# Supplementary Note: Sequence Variants of a Two-Helix Minibinder Against a G/U Mismatch-Specific Uracil-DNA Glycosylase

The target is the G/U mismatch-specific uracil-DNA glycosylase from Methylobacillus, possibly one domain of it; enzymes of this family remove uracil from DNA. The binder is a 75-residue minibinder.

Target sequence: MPQQHMLVHSFPPAITPGCRVLILGSMPGKRSLEMQAYYAHPQNLFWPFITHLFNIPPESGYQERLRLLNQQHIGIWDVLKECVRTSSLDGDIEETSIVANDFSALFMQFPHIRHIFFNGSKAEQAFRRHVLKRQIIPAHLHYHKLPSTSPANASIKKEHKLAQWQQIISAIDG

Starting binder sequence: MRNEEKKEELAERFLRIIKRLQREYERLVREYIRNEDSPNPDPELDQRLLAQLAEIYRKYQRAKAKYDRLMRELA

Co-folded model of the target and the binder:
């Protein structure tokens, strides 16, 4: 069956009231949507980095990894709520179809969040274009960009990406 | 047609309410952060501010739902 245009939806946030850090991607990738799980591509470095940084057993199941991440005061979400993609290519997003998640509502519900970490430049650009420009966002937040964990982004060595991802540890306490 | 004009006016009213709630939220969250970051946070002030923030969130969600419904009907 040919699919010319597909409306795709991102996931609900995985966050608890005590979270101080929020990590944002732009939109779940194809494999994550198929599996209905954040960062599900086997070559995505997100979970390897998180399990390494927080000493989470590598054999832990997905739901346990989410629970342990939230216990570290870290939540995750994506910037985009929905968009239209063509079935022909990953990343073919119809720009006029983009709807961002409601971050005003998120920050009202979770007032302990102090730090926003963007997983890659696409997430940061989407947040600036579709959230900061259009929503009222509290001024107390600190914004950080991290090198993308996506397998499509191979411009920076894994060890150097991990070193930058360590910034999250300091942010949890401040 | 007259019905559409009434919906547009009501949507504008809810949009104004939403923006007022967002400004009130920003004021209160700054006060909450200031108290939490102080050397000796006042726990009674902390609880009052959290209660006020929760009430603003509930009002925002209700107003946003009504605004979004009206905008879908006008589309």
């Amino acid at each position: 069956m040919p699919q010319q245009h597909m409306l795709v939806h991102s996931f609900p946030p995985a966050i608890t009231p005590g979270c101080r850090v929020l990590i944002l991607g732009s939109m779940p990738g194809k494999r994550s949507l198929e599996m209905q799980a954040y960062y599900a591509h086997p070559q995505n470095l997100f979970w390897p980095f998180i399990t390494h940084l927080f000493n989470i057993p590598p054999e832990s199941g997905y739901q346990e990894r989410l629970r342990l991440l939230n216990q570290q005061h870290i939540g995750i979400w994506d910037v985009l709520k929905e968009c239209v993609r063509t079935s022909s290519l990953d990343g073919d997003i119809e720009e006029t179809s983009i709807v961002a998640n409601d971050f005003s509502a998120l920050f009202m519900q979770f007032p302990h969040i102090r730090h926003i970490f963007f997983n890659g430049s696409k997430a940061e650009q989407a947040f600036r274009r579709h959230v900061l420009k259009r929503q009222i966002i509290p001024a107390h937040l600190h914004y950080h960009k991290l090198p993308s964990t996506s397998p499509a982004n191979a411009s920076i060595k894994k060890e150097h990406k991990l070193a930058q991802w360590q910034q999250i540890i300091s942010a949890i306490d401040g | 047609m007259r019905n559409e004009e009434k919906k547009e006016e009501l949507a504008e009213r809810f949009l104004r309410i939403i923006k007022r709630l967002q400004r009130e939220y920003e004021r209160l969250v700054r006060e909450y952060i200031r108290n939490e970051d102080s050397p000796n946070p006042d726990p009674e002030l902390d609880q009052r501010l959290l209660a006020q923030l929760a009430e603003i969130y509930r009002k925002y969600q209700r107003a946003k739902a009504k605004y979004d419904r009206l905008m879908r009907e006008l589309a």

All structures and binding outcomes here are computed from modeled complexes of target and binder, not measured.

The target site combines a helical stretch (Ser104, Ala105, Phe107, Met108, Gln109) with loops that supply Arg20, Asp102, Pro111, His112, Arg114, Ile136, Pro138, Ala139 and His140. It is thus largely nonpolar, with a basic edge at Arg114. In the starting model, binder helix 1 does most of the work. Its Gln22 and Tyr25 sit over target Met108, Val29 and Ile33 lie against His140, Tyr32 covers Pro111 and His112, and Glu36 and Asp37 pair with Arg114. Helix 2 adds Leu53 against Pro111, and Tyr57 and Tyr60 against Ala105 and Met108.

Each variant below is built on the template, meaning the best design so far. The starting binder is the first template.

## 1. p.Tyr25Trp, p.Leu50Ile and p.Lys64Asn

Seemingly, the p.Tyr25Trp, p.Leu50Ile and p.Lys64Asn variant's predicted affinity for the target, compared with that of the template, is far lower. The template is kept. Tyr25, on helix 1, hydrogen-bonds to the backbone of target Phe107 and packs against Phe107, Met108 and Pro138. Leu50 and Lys64, on helix 2, only graze Pro111 and Asp102. The variant yields no reliable pose, so its new contacts cannot be read, and the loss cannot be assigned to any one of the three mutations.

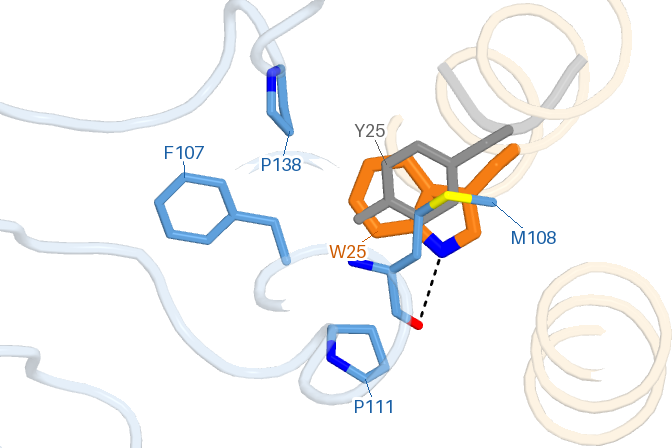
Close-up of p.Tyr25Trp, with the old side chain gray, the new one orange and target residues Phe107, Met108, Pro111 and Pro138 blue. The close-ups each come from a single predicted structure, whose polar contacts are dashed; a bond that most other predictions lack is treated as absent in the text.

## 2. p.Glu26Asn

Judged against the template, p.Glu26Asn confers much diminished predicted binding to the target. The template stays unchanged. Glu26 is on helix 1, where it makes only slight contact with target Ile136 and Ala139. Asparagine is shorter and uncharged, but contacts this light do not explain so large a loss, and the model of the variant is too uncertain to show what replaces them.

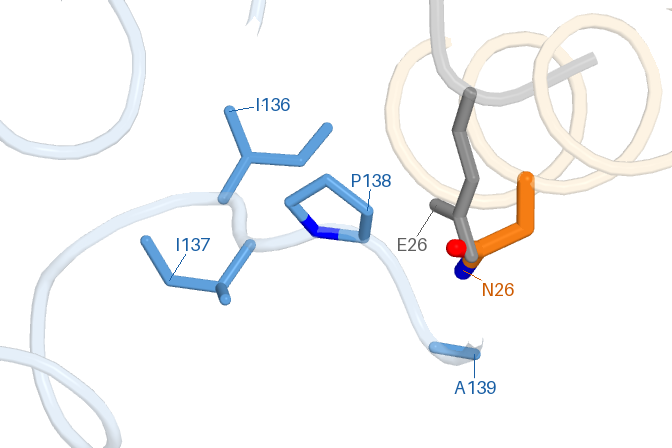
Close-up of p.Glu26Asn with target residues Ile136, Ile137, Pro138 and Ala139.

## 3. p.Gln22Met

Now, when it comes to p.Gln22Met, predicted binding to the target stays about where it was. The mutation is not carried forward. Gln22, on helix 1, hydrogen-bonds to target Ser104 and packs on Met108 and Ile136. Met22 gives up the hydrogen bond but rests against all three residues, and binder Ile56 gains a contact with Met108. A plausible reading is that extra nonpolar contact offsets the lost polar one.

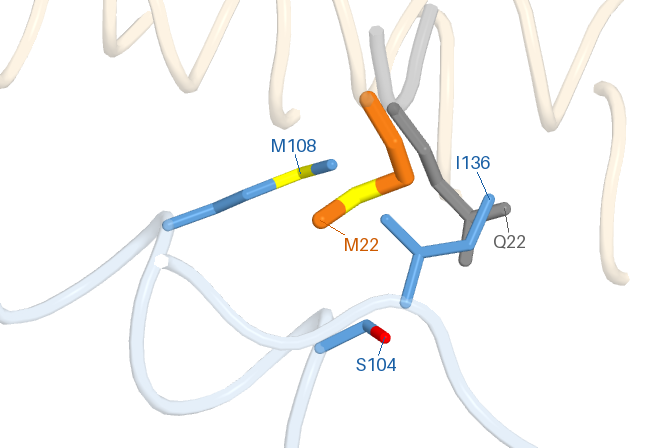
Close-up of p.Gln22Met with target residues Ser104, Met108 and Ile136.

## 4. p.Ile18Met

p.Ile18Met, when placed in the template, unfavorably shifts predicted binding to the target. The template is retained. Ile18 lies on helix 1 and has no steady contact with the target, and the variant gives no dependable pose. The interface therefore offers no explanation for the decline.

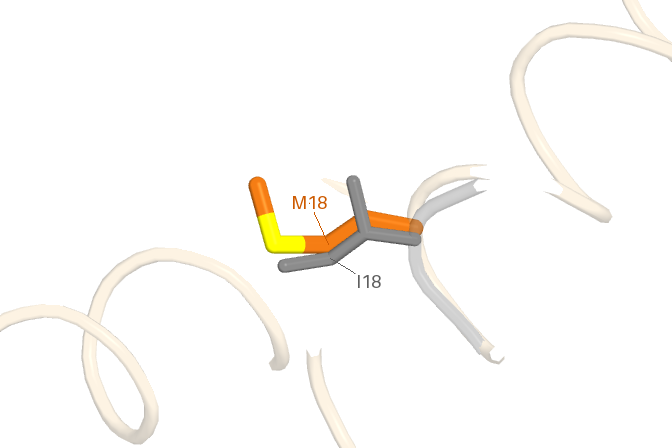
Close-up of p.Ile18Met, with no target residue near enough to be drawn.

## 5. p.Tyr32Leu

Seemingly, the p.Tyr32Leu variant's predicted affinity for the target, compared with that of the template, is far higher. The mutation is carried forward, and this variant becomes the template. Tyr32, on helix 1, packs on target Pro111 and His112 and hydrogen-bonds to His112. Leu32 keeps only the Pro111 contact, while binder Leu50, on helix 2, now packs on His112. The smaller, wholly nonpolar side chain may suit the proline better and leave room for Leu50.

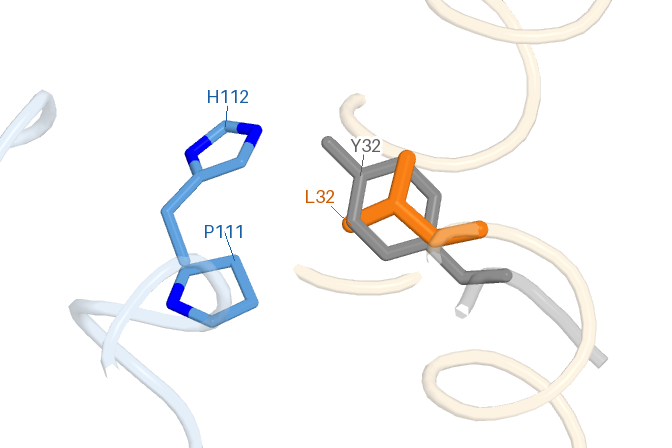
Close-up of p.Tyr32Leu with target residues Pro111 and His112.

## 6. p.Lys19Phe, p.Glu36Lys and p.Asp37Leu

Judged against the template, the combination of p.Lys19Phe, p.Glu36Lys and p.Asp37Leu confers much diminished predicted binding to the target. None of the three is kept. All sit on helix 1. In the template, Lys19 packs on target Ile136, Glu36 forms a salt bridge with Arg114 and a hydrogen bond with His112, and Asp37 forms a second salt bridge with Arg114. In the variant the binder adopts a different pose: Phe19 has no steady contact, Lys36 lies against Pro48, and Leu37 against Thr51 and His52. Removing both acids, and placing a positive charge at position 36, probably costs the pairing with Arg114, though the mutations are not separated here.

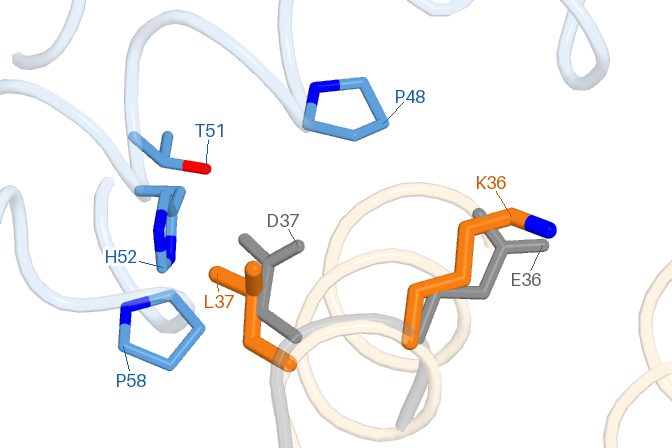
Close-up of p.Asp37Leu and p.Glu36Lys, with the old binder laid onto the new pose and target residues Pro48, Thr51, His52 and Pro58.

## 7. p.Leu21His

Now, when it comes to p.Leu21His, predicted binding to the target gets much worse. The template does not change. Leu21, on helix 1, has only marginal contact with target Met108, and so does His21. The target contacts thus leave the large loss unexplained. Histidine is more polar than leucine, which may matter within the binder itself, but the contacts cannot show this.

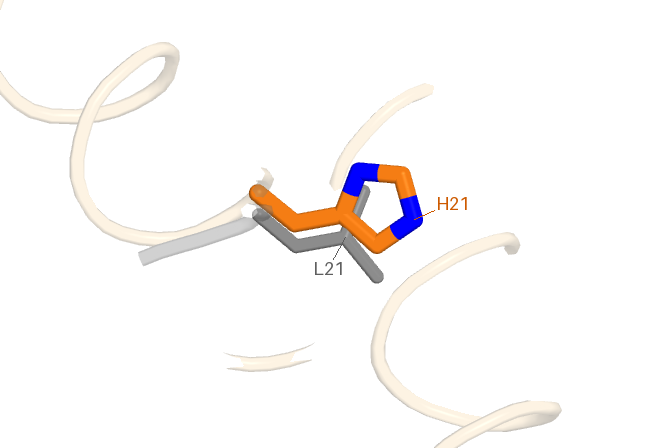
Close-up of p.Leu21His, with no target residue near enough to be drawn.

## 8. p.Tyr25Trp

p.Tyr25Trp, when placed in the template, favorably shifts predicted binding to the target. It is carried forward alongside p.Tyr32Leu, giving a new template. Tyr25 hydrogen-bonds to the backbone of target Phe107 and packs on Phe107, Met108 and Pro138. Trp25 keeps that packing, adds Pro111 and His140, and hydrogen-bonds to the backbone of Met108 instead. Leu32 loses its contact with Pro111. The larger aromatic surface likely covers more of this nonpolar patch. The same mutation fared badly in the first variant, but there it came with two others and with Tyr32 still present, so the cause of the difference is open.

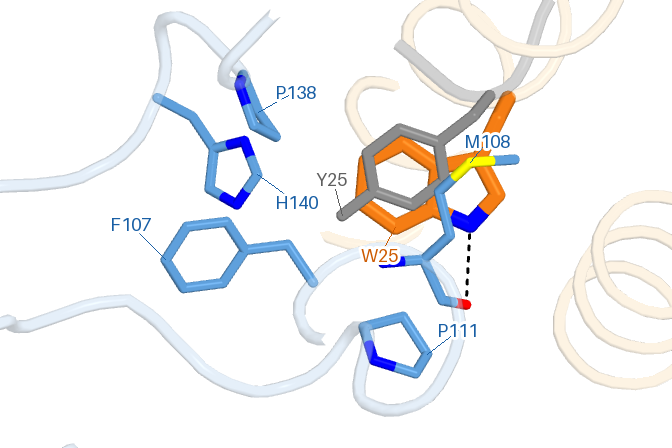
Close-up of p.Tyr25Trp with target residues Phe107, Met108, Pro111, Pro138 and His140.

## 9. p.Glu36Ala

Seemingly, the p.Glu36Ala variant's predicted affinity for the target, compared with that of the template, is far lower. The template keeps Glu36. This helix 1 residue forms a salt bridge with target Arg114 and a hydrogen bond with His112; Ala36 merely brushes Arg114. Glu26 also loses its hydrogen bond to the backbone of Ala139, and Leu50 its packing on His112. Alanine has no charge to pair with the arginine, which is the likeliest reason for the loss.

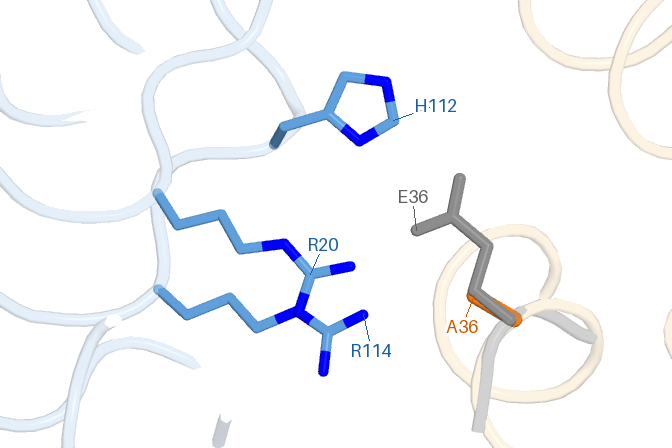
Close-up of p.Glu36Ala with target residues Arg20, His112 and Arg114.

## 10. p.Ile33Met, p.Tyr57Thr and p.Lys64Arg

Judged against the template, the combination of p.Ile33Met, p.Tyr57Thr and p.Lys64Arg confers almost no change in predicted binding to the target. None is carried forward. Met33, on helix 1, packs on target Arg114 and His140 just as Ile33 does. On helix 2, Tyr57 packs on Ala105, Met108 and Gln109 and hydrogen-bonds to Gln109; Thr57 loses Ala105 but hydrogen-bonds to the backbone of Met108. Arg64 forms a salt bridge with Asp102, which Lys64 only grazes. Elsewhere Glu26 gains contacts with Ala139 and His140, while Gln22 loses Met108. Gains and losses may cancel, but individual effects cannot be told apart.

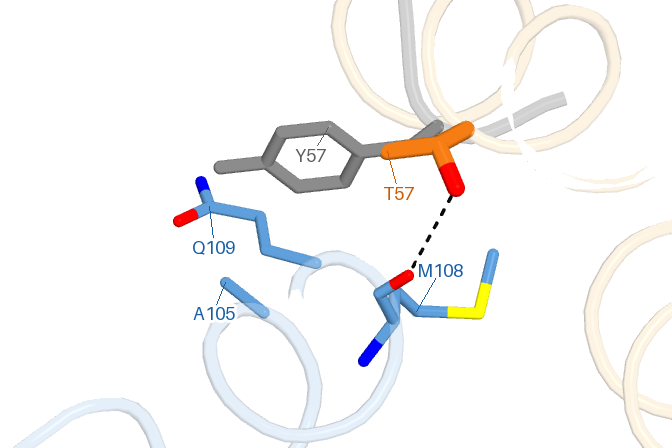
Close-up of p.Tyr57Thr with target residues Ala105, Met108 and Gln109.

## 11. p.Tyr57Asn

Now, when it comes to p.Tyr57Asn, predicted binding to the target stays about where it was. Tyr57 remains in the template. Asn57 keeps only the packing on target Met108, losing Ala105 and both contacts with Gln109. Gln22 also leaves Met108, while Glu26 packs on Ala139 and Lys64 forms a salt bridge with Asp102. These new contacts may compensate for the smaller side chain.

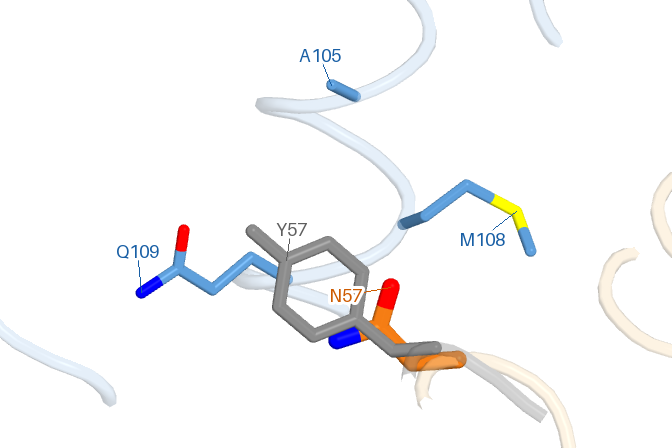
Close-up of p.Tyr57Asn with target residues Ala105, Met108 and Gln109.

## 12. p.Leu50Met

p.Leu50Met, when placed in the template, leaves predicted binding to the target about where it was. The mutation is not adopted. Leu50, on helix 2, packs on target His112; Met50 reaches Pro111 as well, and binder Glu36 gains a salt bridge with target Arg20. Both side chains are nonpolar and similar in size, which fits the small effect, although the added contacts bring no visible benefit.

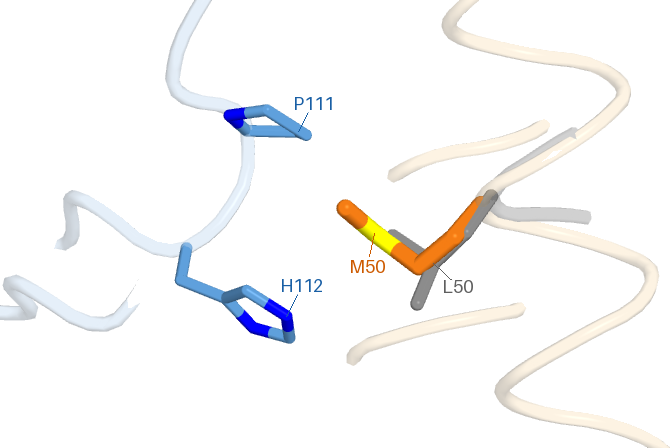
Close-up of p.Leu50Met with target residues Pro111 and His112.

## 13. p.Gln22His, p.Val29Lys and p.Asp37Gln

Seemingly, the p.Gln22His, p.Val29Lys and p.Asp37Gln variant's predicted affinity for the target, compared with that of the template, is lower. The template stands. All three positions are on helix 1. His22 keeps the packing of Gln22 on target Met108 and Ile136. Lys29 still packs on Pro111 and His140, as Val29 does, and adds a hydrogen bond to the backbone of Pro111. Gln37 barely meets Arg114, where Asp37 forms a salt bridge. Tyr60 gains a hydrogen bond to Asp102, and Leu50 loses His112. The missing negative charge at position 37 is a reasonable suspect, but this variant does not isolate it.

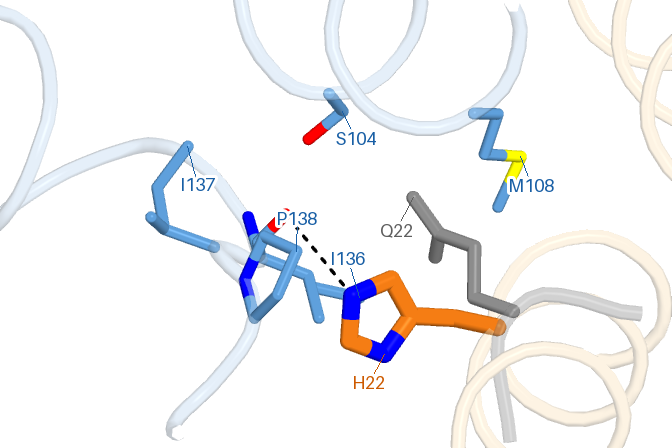
Close-up of p.Gln22His with target residues Ser104, Met108, Ile136, Ile137 and Pro138.

## 14. p.Gln22Met

Judged against the template, p.Gln22Met confers essentially no change in predicted binding to the target. Gln22 stays. In this template Gln22 packs on target Met108 and Ile136; Met22 adds Ser104 and Pro138. Glu26 also gains contacts with Ala139 and His140, while Ile33 loses His140. As in the earlier background, methionine is tolerated without a clear gain, perhaps because contacts won and lost roughly balance.

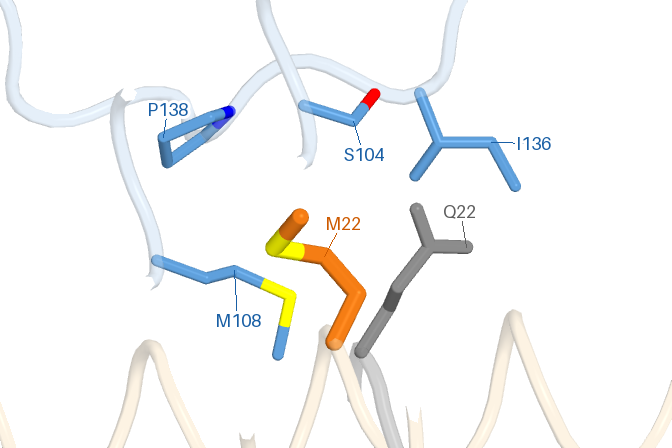
Close-up of p.Gln22Met with target residues Ser104, Met108, Ile136 and Pro138.

## 15. p.Lys19Arg, p.Val29Ile and p.Tyr57Phe

Now, when it comes to p.Lys19Arg, p.Val29Ile and p.Tyr57Phe together, predicted binding to the target gets better. All three are carried forward into a new template. Arg19 packs on target Ile136 as Lys19 does, and Ile29 keeps the contacts of Val29 with Pro111 and His140. Phe57 retains the packing on Ala105, Met108 and Gln109 but lacks the hydroxyl that bonded to Gln109. Gln22 loses Met108, Glu36 its hydrogen bond to His112, and Leu53 its contact with Pro111. The contact changes are mostly losses, so they do not explain the gain, nor can it be credited to one mutation.

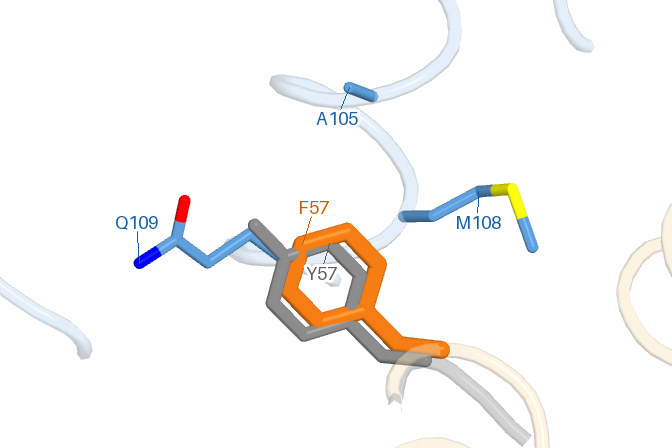
Close-up of p.Tyr57Phe with target residues Ala105, Met108 and Gln109.

## Final design and what this target wants

The last variant is the best design overall, with far stronger predicted binding than the starting binder. It carries p.Lys19Arg, p.Tyr25Trp, p.Val29Ile, p.Tyr32Leu and p.Tyr57Phe.

Final binder sequence: MRNEEKKEELAERFLRIIRRLQREWERLIRELIRNEDSPNPDPELDQRLLAQLAEIFRKYQRAKAKYDRLMRELA

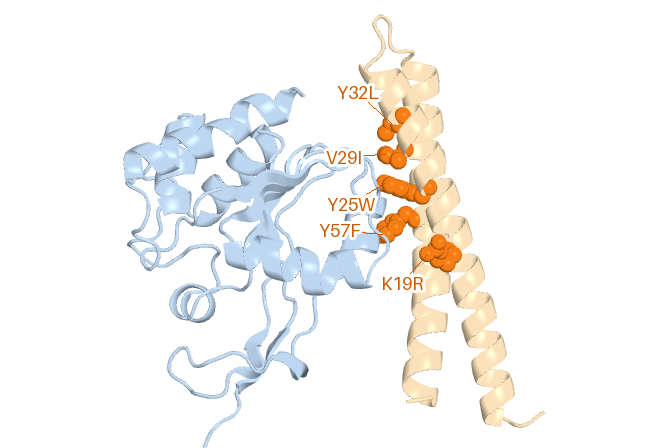
The whole final complex, with the target pale blue, the binder pale orange and the side chains that differ from the start shown as orange spheres.

The predictions favor a nonpolar helix 1 face with an acidic end. At position 25, a large aromatic residue suits target Phe107, Met108 and the nearby prolines; tryptophan is favored once Leu32 is in place, though not in its earlier combination. At position 32, leucine is strongly favored over tyrosine. Positions 29 and 33 accommodate branched nonpolar residues against Pro111, Arg114 and His140, but their separate contributions are untested.

Glu36 is the clearest charged requirement, because alanine alone is predicted to be very costly opposite Arg114. Asp37 probably helps in the same way, but it was replaced only in combinations. Glu26 also merits keeping, although its importance exceeds what its contacts explain.

Other positions are more forgiving. Position 22 accepts glutamine or methionine, and position 50 accepts leucine or methionine. Position 57 tolerates asparagine, and phenylalanine or threonine within combinations, so its hydroxyl seems dispensable. What the predictions advise against is removing the acid at position 36, and disturbing Ile18 or Leu21 merely because they scarcely meet the target.